# Shaping an antibody interface against a MutT protein

A tryptophan in a target loop was the landmark of this site on the DNA mismatch repair protein MutT from Schleiferiaceae. The site also took in a glutamate-rich helix, a loop bearing a lysine, and another presenting a glutamate beside an isoleucine. The binder was an antibody Fv.

Target sequence: MGKRFSIRVYAIIDLDSANHILATREFYKGVEMVKFPGGGMQWGEGIFDALHRELSEELGLELYDAEQFYVYEKPIISVFDPEISVIPIYYRVYPKQSFEIRNNEILQLLPLSVSESSINLLTFENDRQAMLYYLKNFSKK

Starting design: VH: EVKLVESEGGLVQPGSSMKFSCTASGFTFKYREMAWVRQVPGKGLEWVANINSNGLEIDYLDSLKSRFIISRDNAKNILYLQMSSLKSEDTATYYCARLPKKKFFRYWGQGTTLTVSS VL: DIVMTQSQKFMSTSVGDRVSVTCKASQNIYDEVAWYQQKPGQSPKALIYSASRRLSGVPDRFTGSGSGTDFTLTINNVQSEDLAYFCQQYDELPLTFGGGTKLEIK

The two are predicted to dock like this:
């Protein structure tokens, strides 16, 4: 396998009127990660297909719409495979129906306040920058 | 709820071919990675193959890849295993399974038994 | 290939006992292990993933522990239906299982 790109699609989901958005906490090979829900596109998959698949698995969500709002522009090399360059793309998503915030049996669900104080809870710089962009452009404050 | 139902098993002679199907319900099949796992009598569990959600990324146990083909029909919610050039060591109960990104087998079908005997 | 070894093929126990089933990986697999229960005539049932995380619907009498190469499934208050247990690694392909540990209930 040669050097290649991986498109990762992530969602910011506004949790009702509680002024919170949803993150996940998980462990991967002993490393704790707090990040936005989402994941990598599979070969032959469209971006919306990937977003729906990831959110269905992680949250049981169906979407009626999604709006791209941020692309992280700095280079990222995958921690687990140095031949993979990662391109994160961020969406605001609009679920077809409300859902309950409760722990998924695979991922722990973690509501974050929509404020700058939540940014350092996110593990990855690309998520932090997406959160900053979200706060600046879509926060009610 | 998640439900996985394998097609009927059978008794075949060595060198024969056999195709199993697995009908899935209770979840969005086209978004889930699927697998076949077999259990050899008196021994244990052996992973056979994985297929990703759209069918374009497939992994096989190396010893089986020349004879076994995993496939899926996302319109019908069916997972398949085509087995050719069957040997007595292929005698096992075959399970259809669904797995998350962490590749453990979260949901299993009831199993279907293949016996390869002269 | 990663070999998963369950050194005890059979373990004698009684209803109500506490039993520990062990599994050893041939290399570091971090926490990437799952545990399964299988009752006679039934398909395997997933109990635990990531070494210690219990799946929904699994009684808390099942606990997983360990990391790296050494893993343990502890079963408290053994029931008459507790029969066979397998570990499985998902750190790398091929996905591999332990040989299994069968409980003999007296």
């Amino acid at each position: 396998m040669g050097k290649r790109f991986s498109i990762r699609v992530y969602a910011i989901i506004d949790l009702d009127s509680a002024n919170h958005i949803l993150a996940t906490r998980e462990f991967y090979k002993g490393v704790e990660m707090v990040k936005f829900p989402g994941g990598g596109m599979q070969w032959g998959e469209g971006i919306f297909d990937a977003l729906h698949r990831e959110l269905s698995e992680e949250l049981g969500l169906e979407l009626y719409d999604a709006e791209q709002f941020y692309v992280y522009e700095k280079p990222i090399i995958s921690v687990f495979d140095p031949e993979i360059s990662v391109i994160p793309i961020y969406y605001r998503v609009y679920p077809k129906q409300s859902f309950e915030i409760r722990n998924n049996e695979i991922l722990q669900l973690l509501p974050l306040s929509v404020s700058e104080s939540s940014i350092n809870l996110l593990t990855f710089e690309n998520d932090r920058q997406a959160m900053l962009y979200y706060l600046k452009n879509f926060s009610k404050k | 709820e998640v439900k996985l139902v394998e097609s009927e098993g059978g008794l075949v002679q060595p060198g024969s071919s056999m195709k199993f199907s697995c009908t899935a319900s209770g979840f969005t099949f086209k978004y889930r990675e699927m697998a076949w796992v077999r259990q050899v009598p008196g021994k244990g569990l052996e992973w056979v193959a994985n297929i990703n959600s759209n069918g374009l990324e497939i992994d096989y146990l190396d010893s089986l890849k020349s004879r076994f083909i995993i496939s899926r029909d996302n319109a019908k919610n069916i997972l398949y295993l085509q087995m050719s050039s069957l040997k007595s060591e292929d005698t096992a109960t075959y399970y259809c399974a669904r797995l998350p990104k962490k590749k453990f087998f979260r949901y299993w079908g009831q199993g279907t038994t293949l016996t390869v005997s002269s | 290939d990663i070999v998963m070894t369950q050194s005890q093929k059979f373990m004698s126990t009684s209803v109500g006992d506490r039993v520990s089933v062990t599994c050893k990986a041939s290399q570091n697999i971090y926490d990437e292990v799952a545990w399964y229960q299988q009752k006679p005539g039934q398909s395997p049932k997933a109990l635990i993933y990531s070494a210690s995380r219990r799946l929904s619907g699994v009684p808390d009498r099942f606990t997983g522990s360990g990391s790296g190469t050494d893993f343990t499934l502890t079963i408290n208050n053994v029931q008459s239906e507790d029969l066979a247990y397998f570990c499985q690694q998902y750190d790398e392909l091929p996905l591999t299982f332990g040989g299994g540990t069968k409980l003999e209930i007296k």

All structures and outcomes were computed rather than measured, with effects on binding predicted from modelled interfaces. Residues are numbered sequentially along each chain, not by an antibody convention. Each variant was made from and compared with the working design, the best obtained up to that point.

1. Heavy-chain R32->T was paired with light-chain D31->N. The arginine had hydrogen-bonded to the backbone of target S56 and rested against target E57, while the aspartate had only grazed target F27, K29 and G30. The variant ranked worse. The asparagine bonded to the backbone of target G30, but the threonine scarcely reached the helix. Losing the long arginine may have outweighed the gains elsewhere, although neither substitution was tested alone.

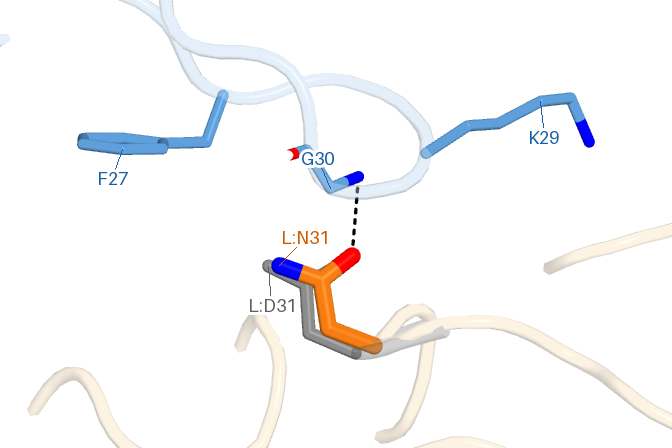
Light-chain D31->N beside target F27, K29 and G30, with the old side chain gray, the new one orange and the target's residues blue. In every panel, a dashed line is a polar contact in that particular model; the discussion ignores those that don't recur across predictions.

2. Heavy-chain S53->P and K102->D were combined with light-chain L55->R. The serine had hydrogen-bonded to target Q42 and the lysine to the backbone of target F27, while the leucine had lain against target E105. Computed binding went down sharply, and the antibody could not be placed reliably. Proline may have distorted CDR-H2, or the acidic site may have repelled the aspartate.

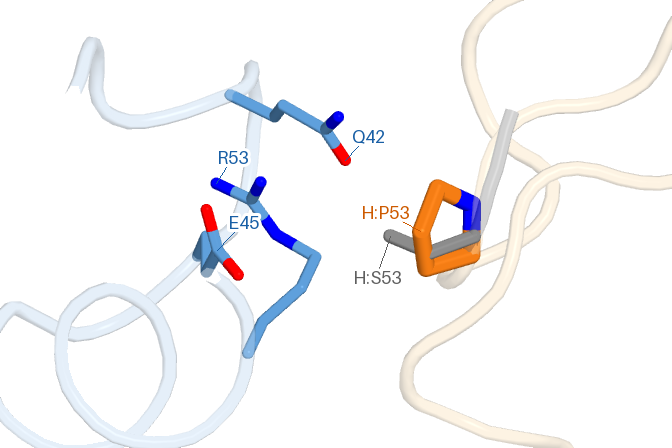
Heavy-chain S53->P with target Q42, E45 and R53.

3. Light-chain S56->Y replaced a CDR-L2 serine that had hydrogen-bonded to target E105 through both side chain and backbone. The predicted effect was neutral, and the substitution was not kept. Tyrosine preserved the backbone bond and lay against target N104 and E105, suggesting that the serine side chain was replaceable.

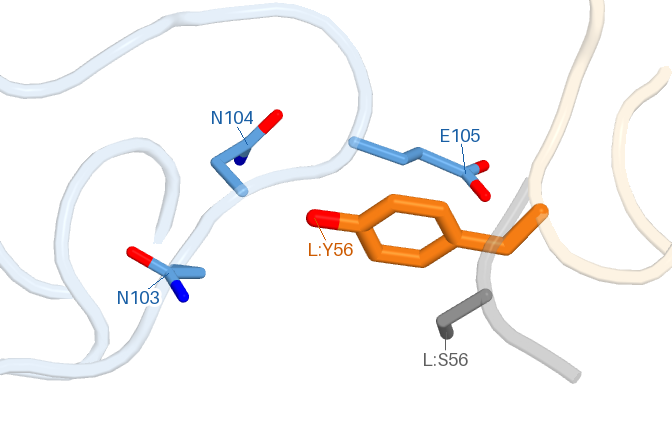
Light-chain S56->Y with target N103, N104 and E105.

4. Heavy-chain T28->Y enlarged a CDR-H1 residue that had just brushed target S56. This variant ranked worse. The tyrosine leaned on target E62 and hydrogen-bonded to it, and heavy-chain E57 gained contact with target Q42. These added contacts did not explain the decline.

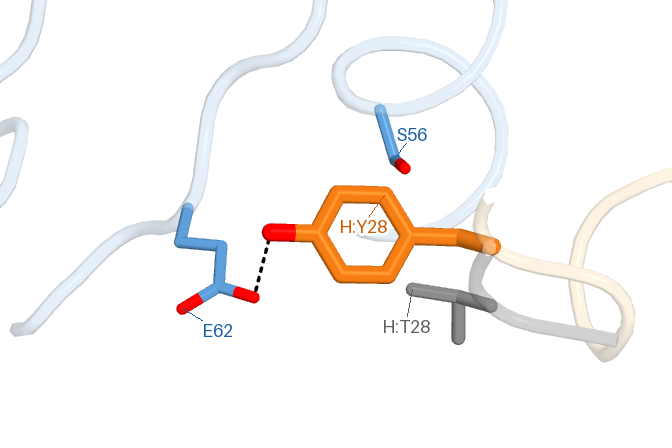
Heavy-chain T28->Y near target S56 and E62.

5. The light chain received E32->L, Y49->G and D91->L. The glutamate had touched target K29 and the aspartate had formed a salt bridge with it. The framework tyrosine had covered target I106 and bonded to the backbone of target E105 and I106. The predicted effect was negative. Both leucines made only glancing contact with target K29, and glycine held no steady contact. Removing both acids near the lysine, or leaving a gap where the ring had been, could have accounted for the loss.

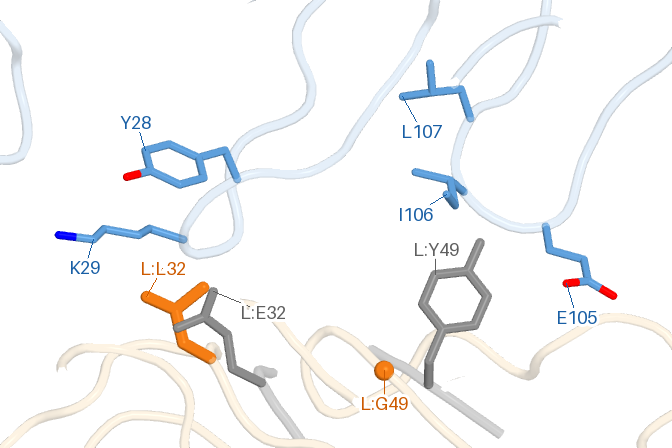
Light-chain E32->L and Y49->G with target Y28, K29, E105, I106 and L107.

6. Heavy-chain E57->F changed the CDR-H2 glutamate that had hydrogen-bonded to the backbone of the target tryptophan, W43. This substitution alone was expected to reduce affinity greatly. No dependable binding arrangement emerged. A phenyl ring cannot take over a carboxylate's hydrogen bond, so the likely cause was the loss of that bond, perhaps compounded by bulk.

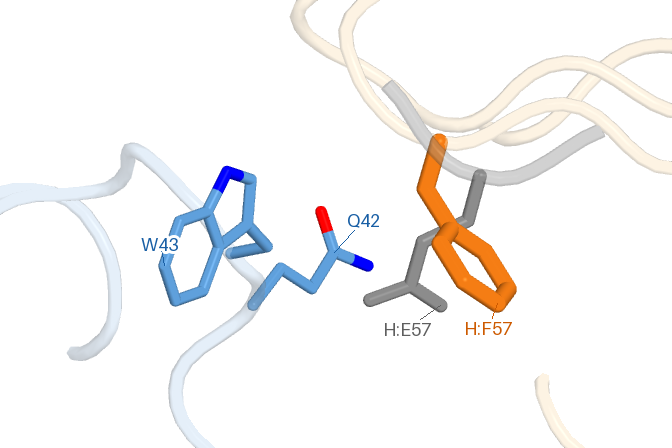
Heavy-chain E57->F beside target Q42 and W43.

7. Light-chain D31->H, S56->R and D91->W were made together. The original residues had, respectively, skimmed the target around K29, hydrogen-bonded to target E105 and formed a salt bridge with target K29. The variant ranked far worse, and its position on the target was uncertain. Crowding by tryptophan and reduced negative charge near the lysine were both possible causes.

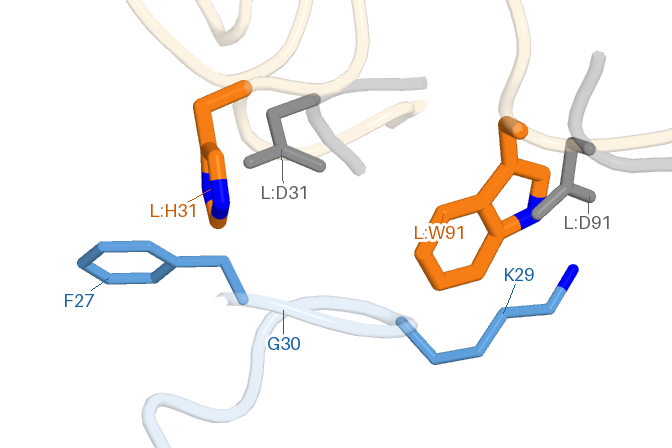
Light-chain D31->H and D91->W with target F27, K29 and G30.

8. Heavy-chain T28->F accompanied light-chain Y30->P. The threonine had lightly touched target S56, and the tyrosine had rested on target K29. Computed binding fell steeply, leaving no trustworthy interface to inspect. Proline removed an aromatic surface and may have reshaped CDR-L1, but a ring at heavy-chain position 28 had already fared poorly and could have contributed.

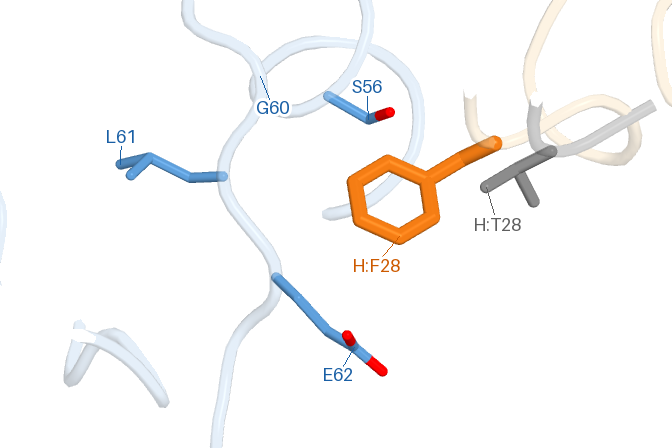
Heavy-chain T28->F with target S56, G60, L61 and E62.

9. Heavy-chain F104->Y and light-chain D91->S altered a ring lying against target I106 and the salt-bridge partner of target K29. Computed binding was essentially unchanged, and the starting design remained the working design. Neither new residue touched the target steadily, and other light-chain packing against target K29 and I106 also lapsed. The contacts did not explain this tolerance, but the original salt bridge appeared dispensable.

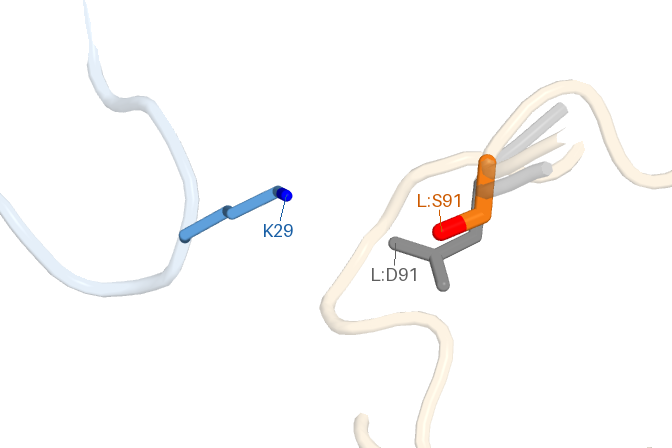
Light-chain D91->S near target K29.

10. Light-chain Y30->D and E32->D replaced CDR-L1 residues that had both lain against target K29. The predicted effect was strongly negative, and the complex could not be modelled with confidence. Extra negative charge near a lysine was evidently not enough. The short aspartates may have lacked the reach and surface of the residues they replaced.

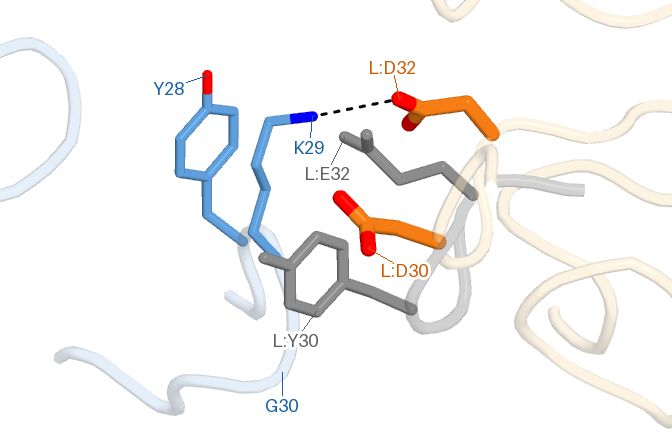
Light-chain Y30->D and E32->D with target Y28, K29 and G30.

11. Heavy-chain R32->Y and E57->Q were joined by light-chain Y30->D. The arginine had engaged target S56 and E57, the glutamate the backbone of target W43, and the tyrosine target K29. The variant ranked far worse and had no reliable placement. All three positions had been changed in earlier unfavorable variants, so the loss could not be assigned to any one.

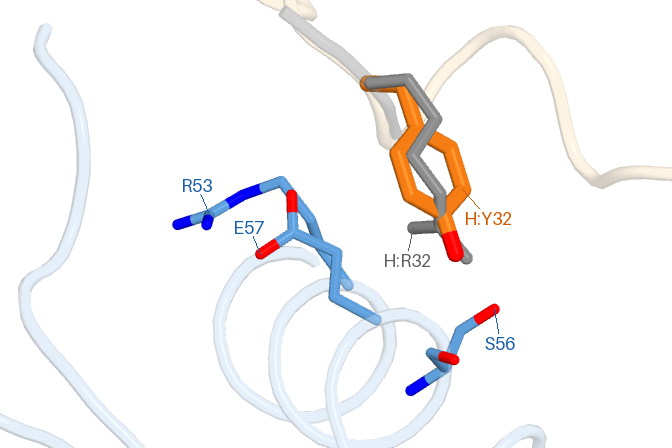
Heavy-chain R32->Y with target R53, S56 and E57.

12. Heavy-chain Y31->L and light-chain Y49->L exchanged two tyrosines for leucines. The first had lain along target H52, R53 and S56, and the second had engaged target E105 and I106. The pair was expected to enhance affinity and entered the working design. Heavy-chain L31 stayed against target H52 and R53, although heavy-chain S53 lost its bond to target Q42. Light-chain L49 hardly met the target, but light-chain R53 now bonded to the backbone of target E105 and I106. The smaller residue may have let this arginine take over, though either substitution could have supplied the gain.

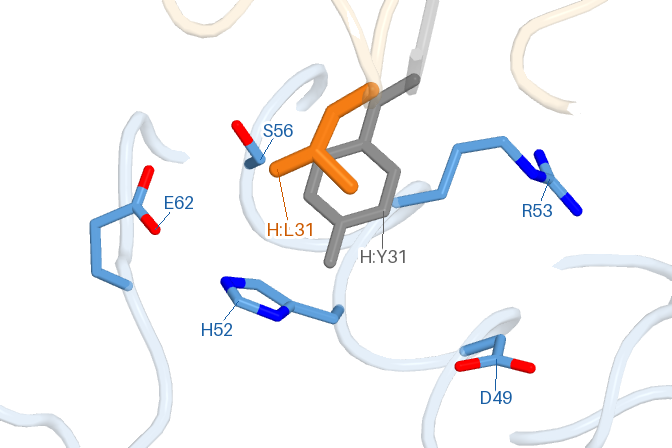
Heavy-chain Y31->L with target D49, H52, R53, S56 and E62.

13. Light-chain L49->N, S56->A and D91->G came next. The leucine had grazed target E105 and I106, the serine had hydrogen-bonded to target E105, and the aspartate had paired with target K29. Computed binding went up, and all three were carried forward. Asparagine bonded to the backbone of target E105, while alanine kept its own backbone bond to that residue. Light-chain E32 took over the salt bridge to target K29, and heavy-chain K102 bonded to the backbone of target I106. A small amide plausibly suited the loop backbone better than leucine, but its contribution was not isolated.

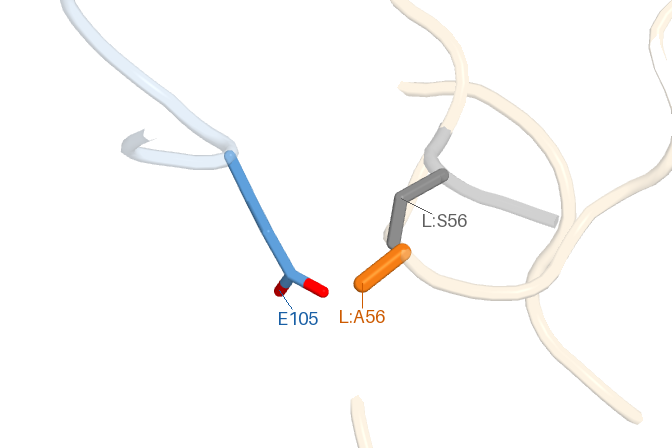
Light-chain S56->A beside target E105.

14. Light-chain E32->Y replaced the glutamate now forming the salt bridge with target K29. The variant ranked worse. Tyrosine settled against target Y28 and bonded to the backbone of target K29, while heavy-chain K102 lost its bond to target I106. With light-chain D91 already gone, the new contacts probably could not compensate for leaving the target lysine without a charged partner.

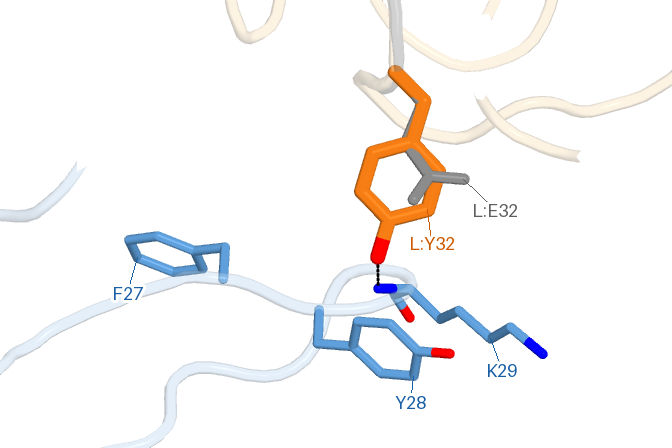
Light-chain E32->Y with target F27, Y28 and K29.

15. Heavy-chain L31->T and F104->Q made two hydrophobic positions polar. The leucine had rested against target H52 and R53, and the phenylalanine against target I106. The combination was expected to reduce affinity substantially. Threonine touched target R53 and hydrogen-bonded to target S56, but glutamine found no steady partner. Heavy-chain K101 and K102 also lost their bonds to the backbone of target G38 and I106, respectively. Since tyrosine had been tolerated at heavy-chain position 104, a ring there may have supported CDR-H3, though the threonine could have shared responsibility.

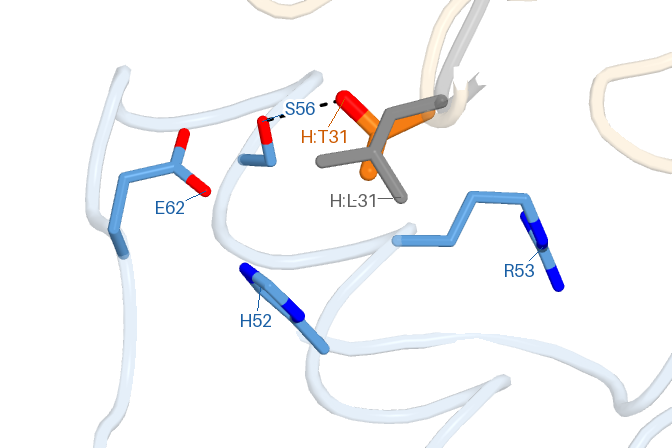
Heavy-chain L31->T with target H52, R53, S56 and E62.

16. Heavy-chain P100->N was combined with light-chain Y30->K. The proline had sat against target I106, and the tyrosine against target K29. Computed binding dropped markedly. Asparagine only brushed target E57 and I106, and the same CDR-H3 bonds to target G38 and I106 disappeared. The new lysine still touched target K29. A loop loosened by the loss of proline, repulsion between the lysines, or both could have been responsible.

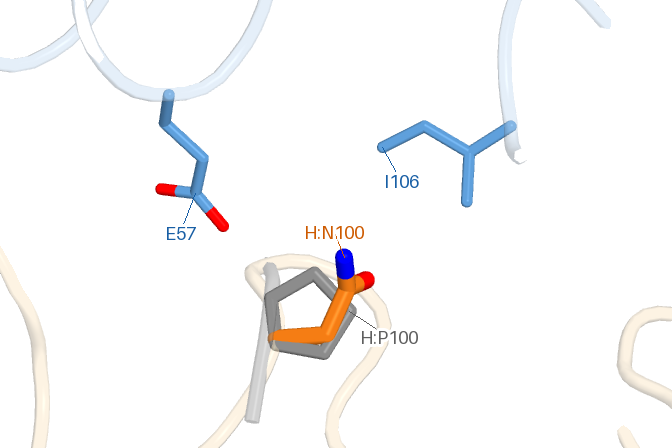
Heavy-chain P100->N near target E57 and I106.

17. Heavy-chain K102->R changed the CDR-H3 lysine that had touched target I106 and bonded to its backbone. The predicted effect was positive, and the substitution was kept. Arginine formed a salt bridge with target E26, bonded to the backbone of target F27 and lay against target Y28. Its broad, flat guanidinium group probably suited this strand by offering charge, hydrogen-bond donors and packing surface together.

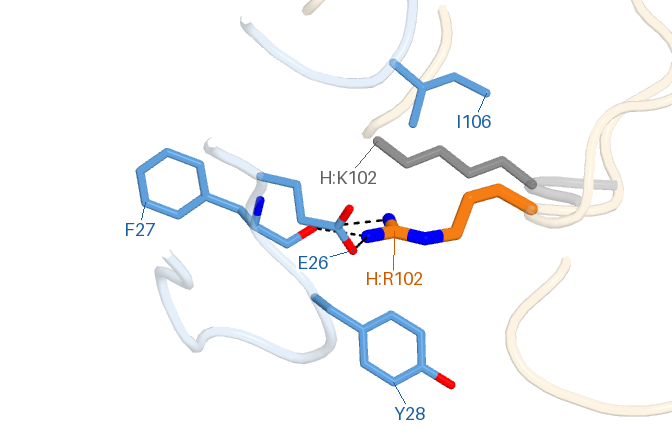
Heavy-chain K102->R with target E26, F27, Y28 and I106.

Variant 17 was the best design overall. It ranked far better than the start, and its interface was predicted with confidence. It carried heavy-chain Y31->L and K102->R with light-chain Y49->N, S56->A and D91->G.

Final design: VH: EVKLVESEGGLVQPGSSMKFSCTASGFTFKLREMAWVRQVPGKGLEWVANINSNGLEIDYLDSLKSRFIISRDNAKNILYLQMSSLKSEDTATYYCARLPKRKFFRYWGQGTTLTVSS VL: DIVMTQSQKFMSTSVGDRVSVTCKASQNIYDEVAWYQQKPGQSPKALINSASRRLAGVPDRFTGSGSGTDFTLTINNVQSEDLAYFCQQYGELPLTFGGGTKLEIK

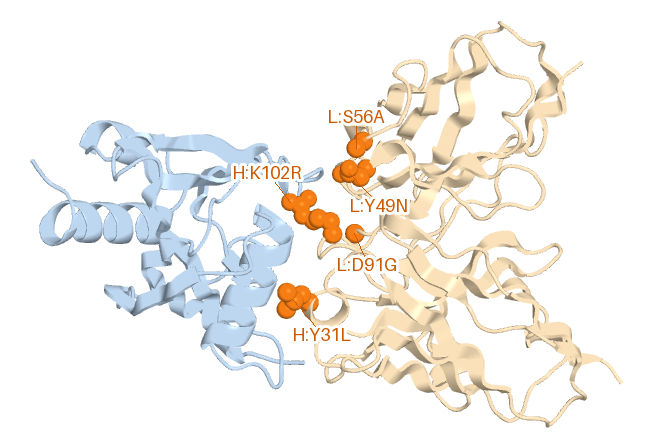
The whole final complex, with the target pale blue, the binder pale orange and the side chains that differ from the start as orange spheres.

Against this target, the predictions favored a basic CDR-H3 facing the glutamates. Heavy-chain K101 paired with target E54 and E58, and heavy-chain R106 with target E105, although neither was varied. Heavy-chain R102, facing target E26, gave the only gain traced to a single substitution. The favored heavy chain also offered a glutamate at 57 for the backbone of target W43, leucine at 31 and arginine at 32 for the helix, and proline at 100 and an aromatic ring at 104 near target I106.

On the light chain, the predictions favored tyrosine at 30 and glutamate at 32 around target K29, and asparagine at 49 with arginine at 53 along the backbone of the target E105 loop. Small residues sufficed at light-chain 56 and 91. Most of these preferences came from combined substitutions and remained tentative.

The clearest changes to avoid were aromatic replacements at heavy-chain 28 and 57 and light-chain 32, each unfavorable alone. Variants that introduced loop prolines, put an acid at heavy-chain 102 or replaced light-chain Y30 also ranked far worse. Predicted binding was best served by matching the target's charges and hydrogen-bonding to its backbone, while keeping hydrophobic side chains against the helix and target I106.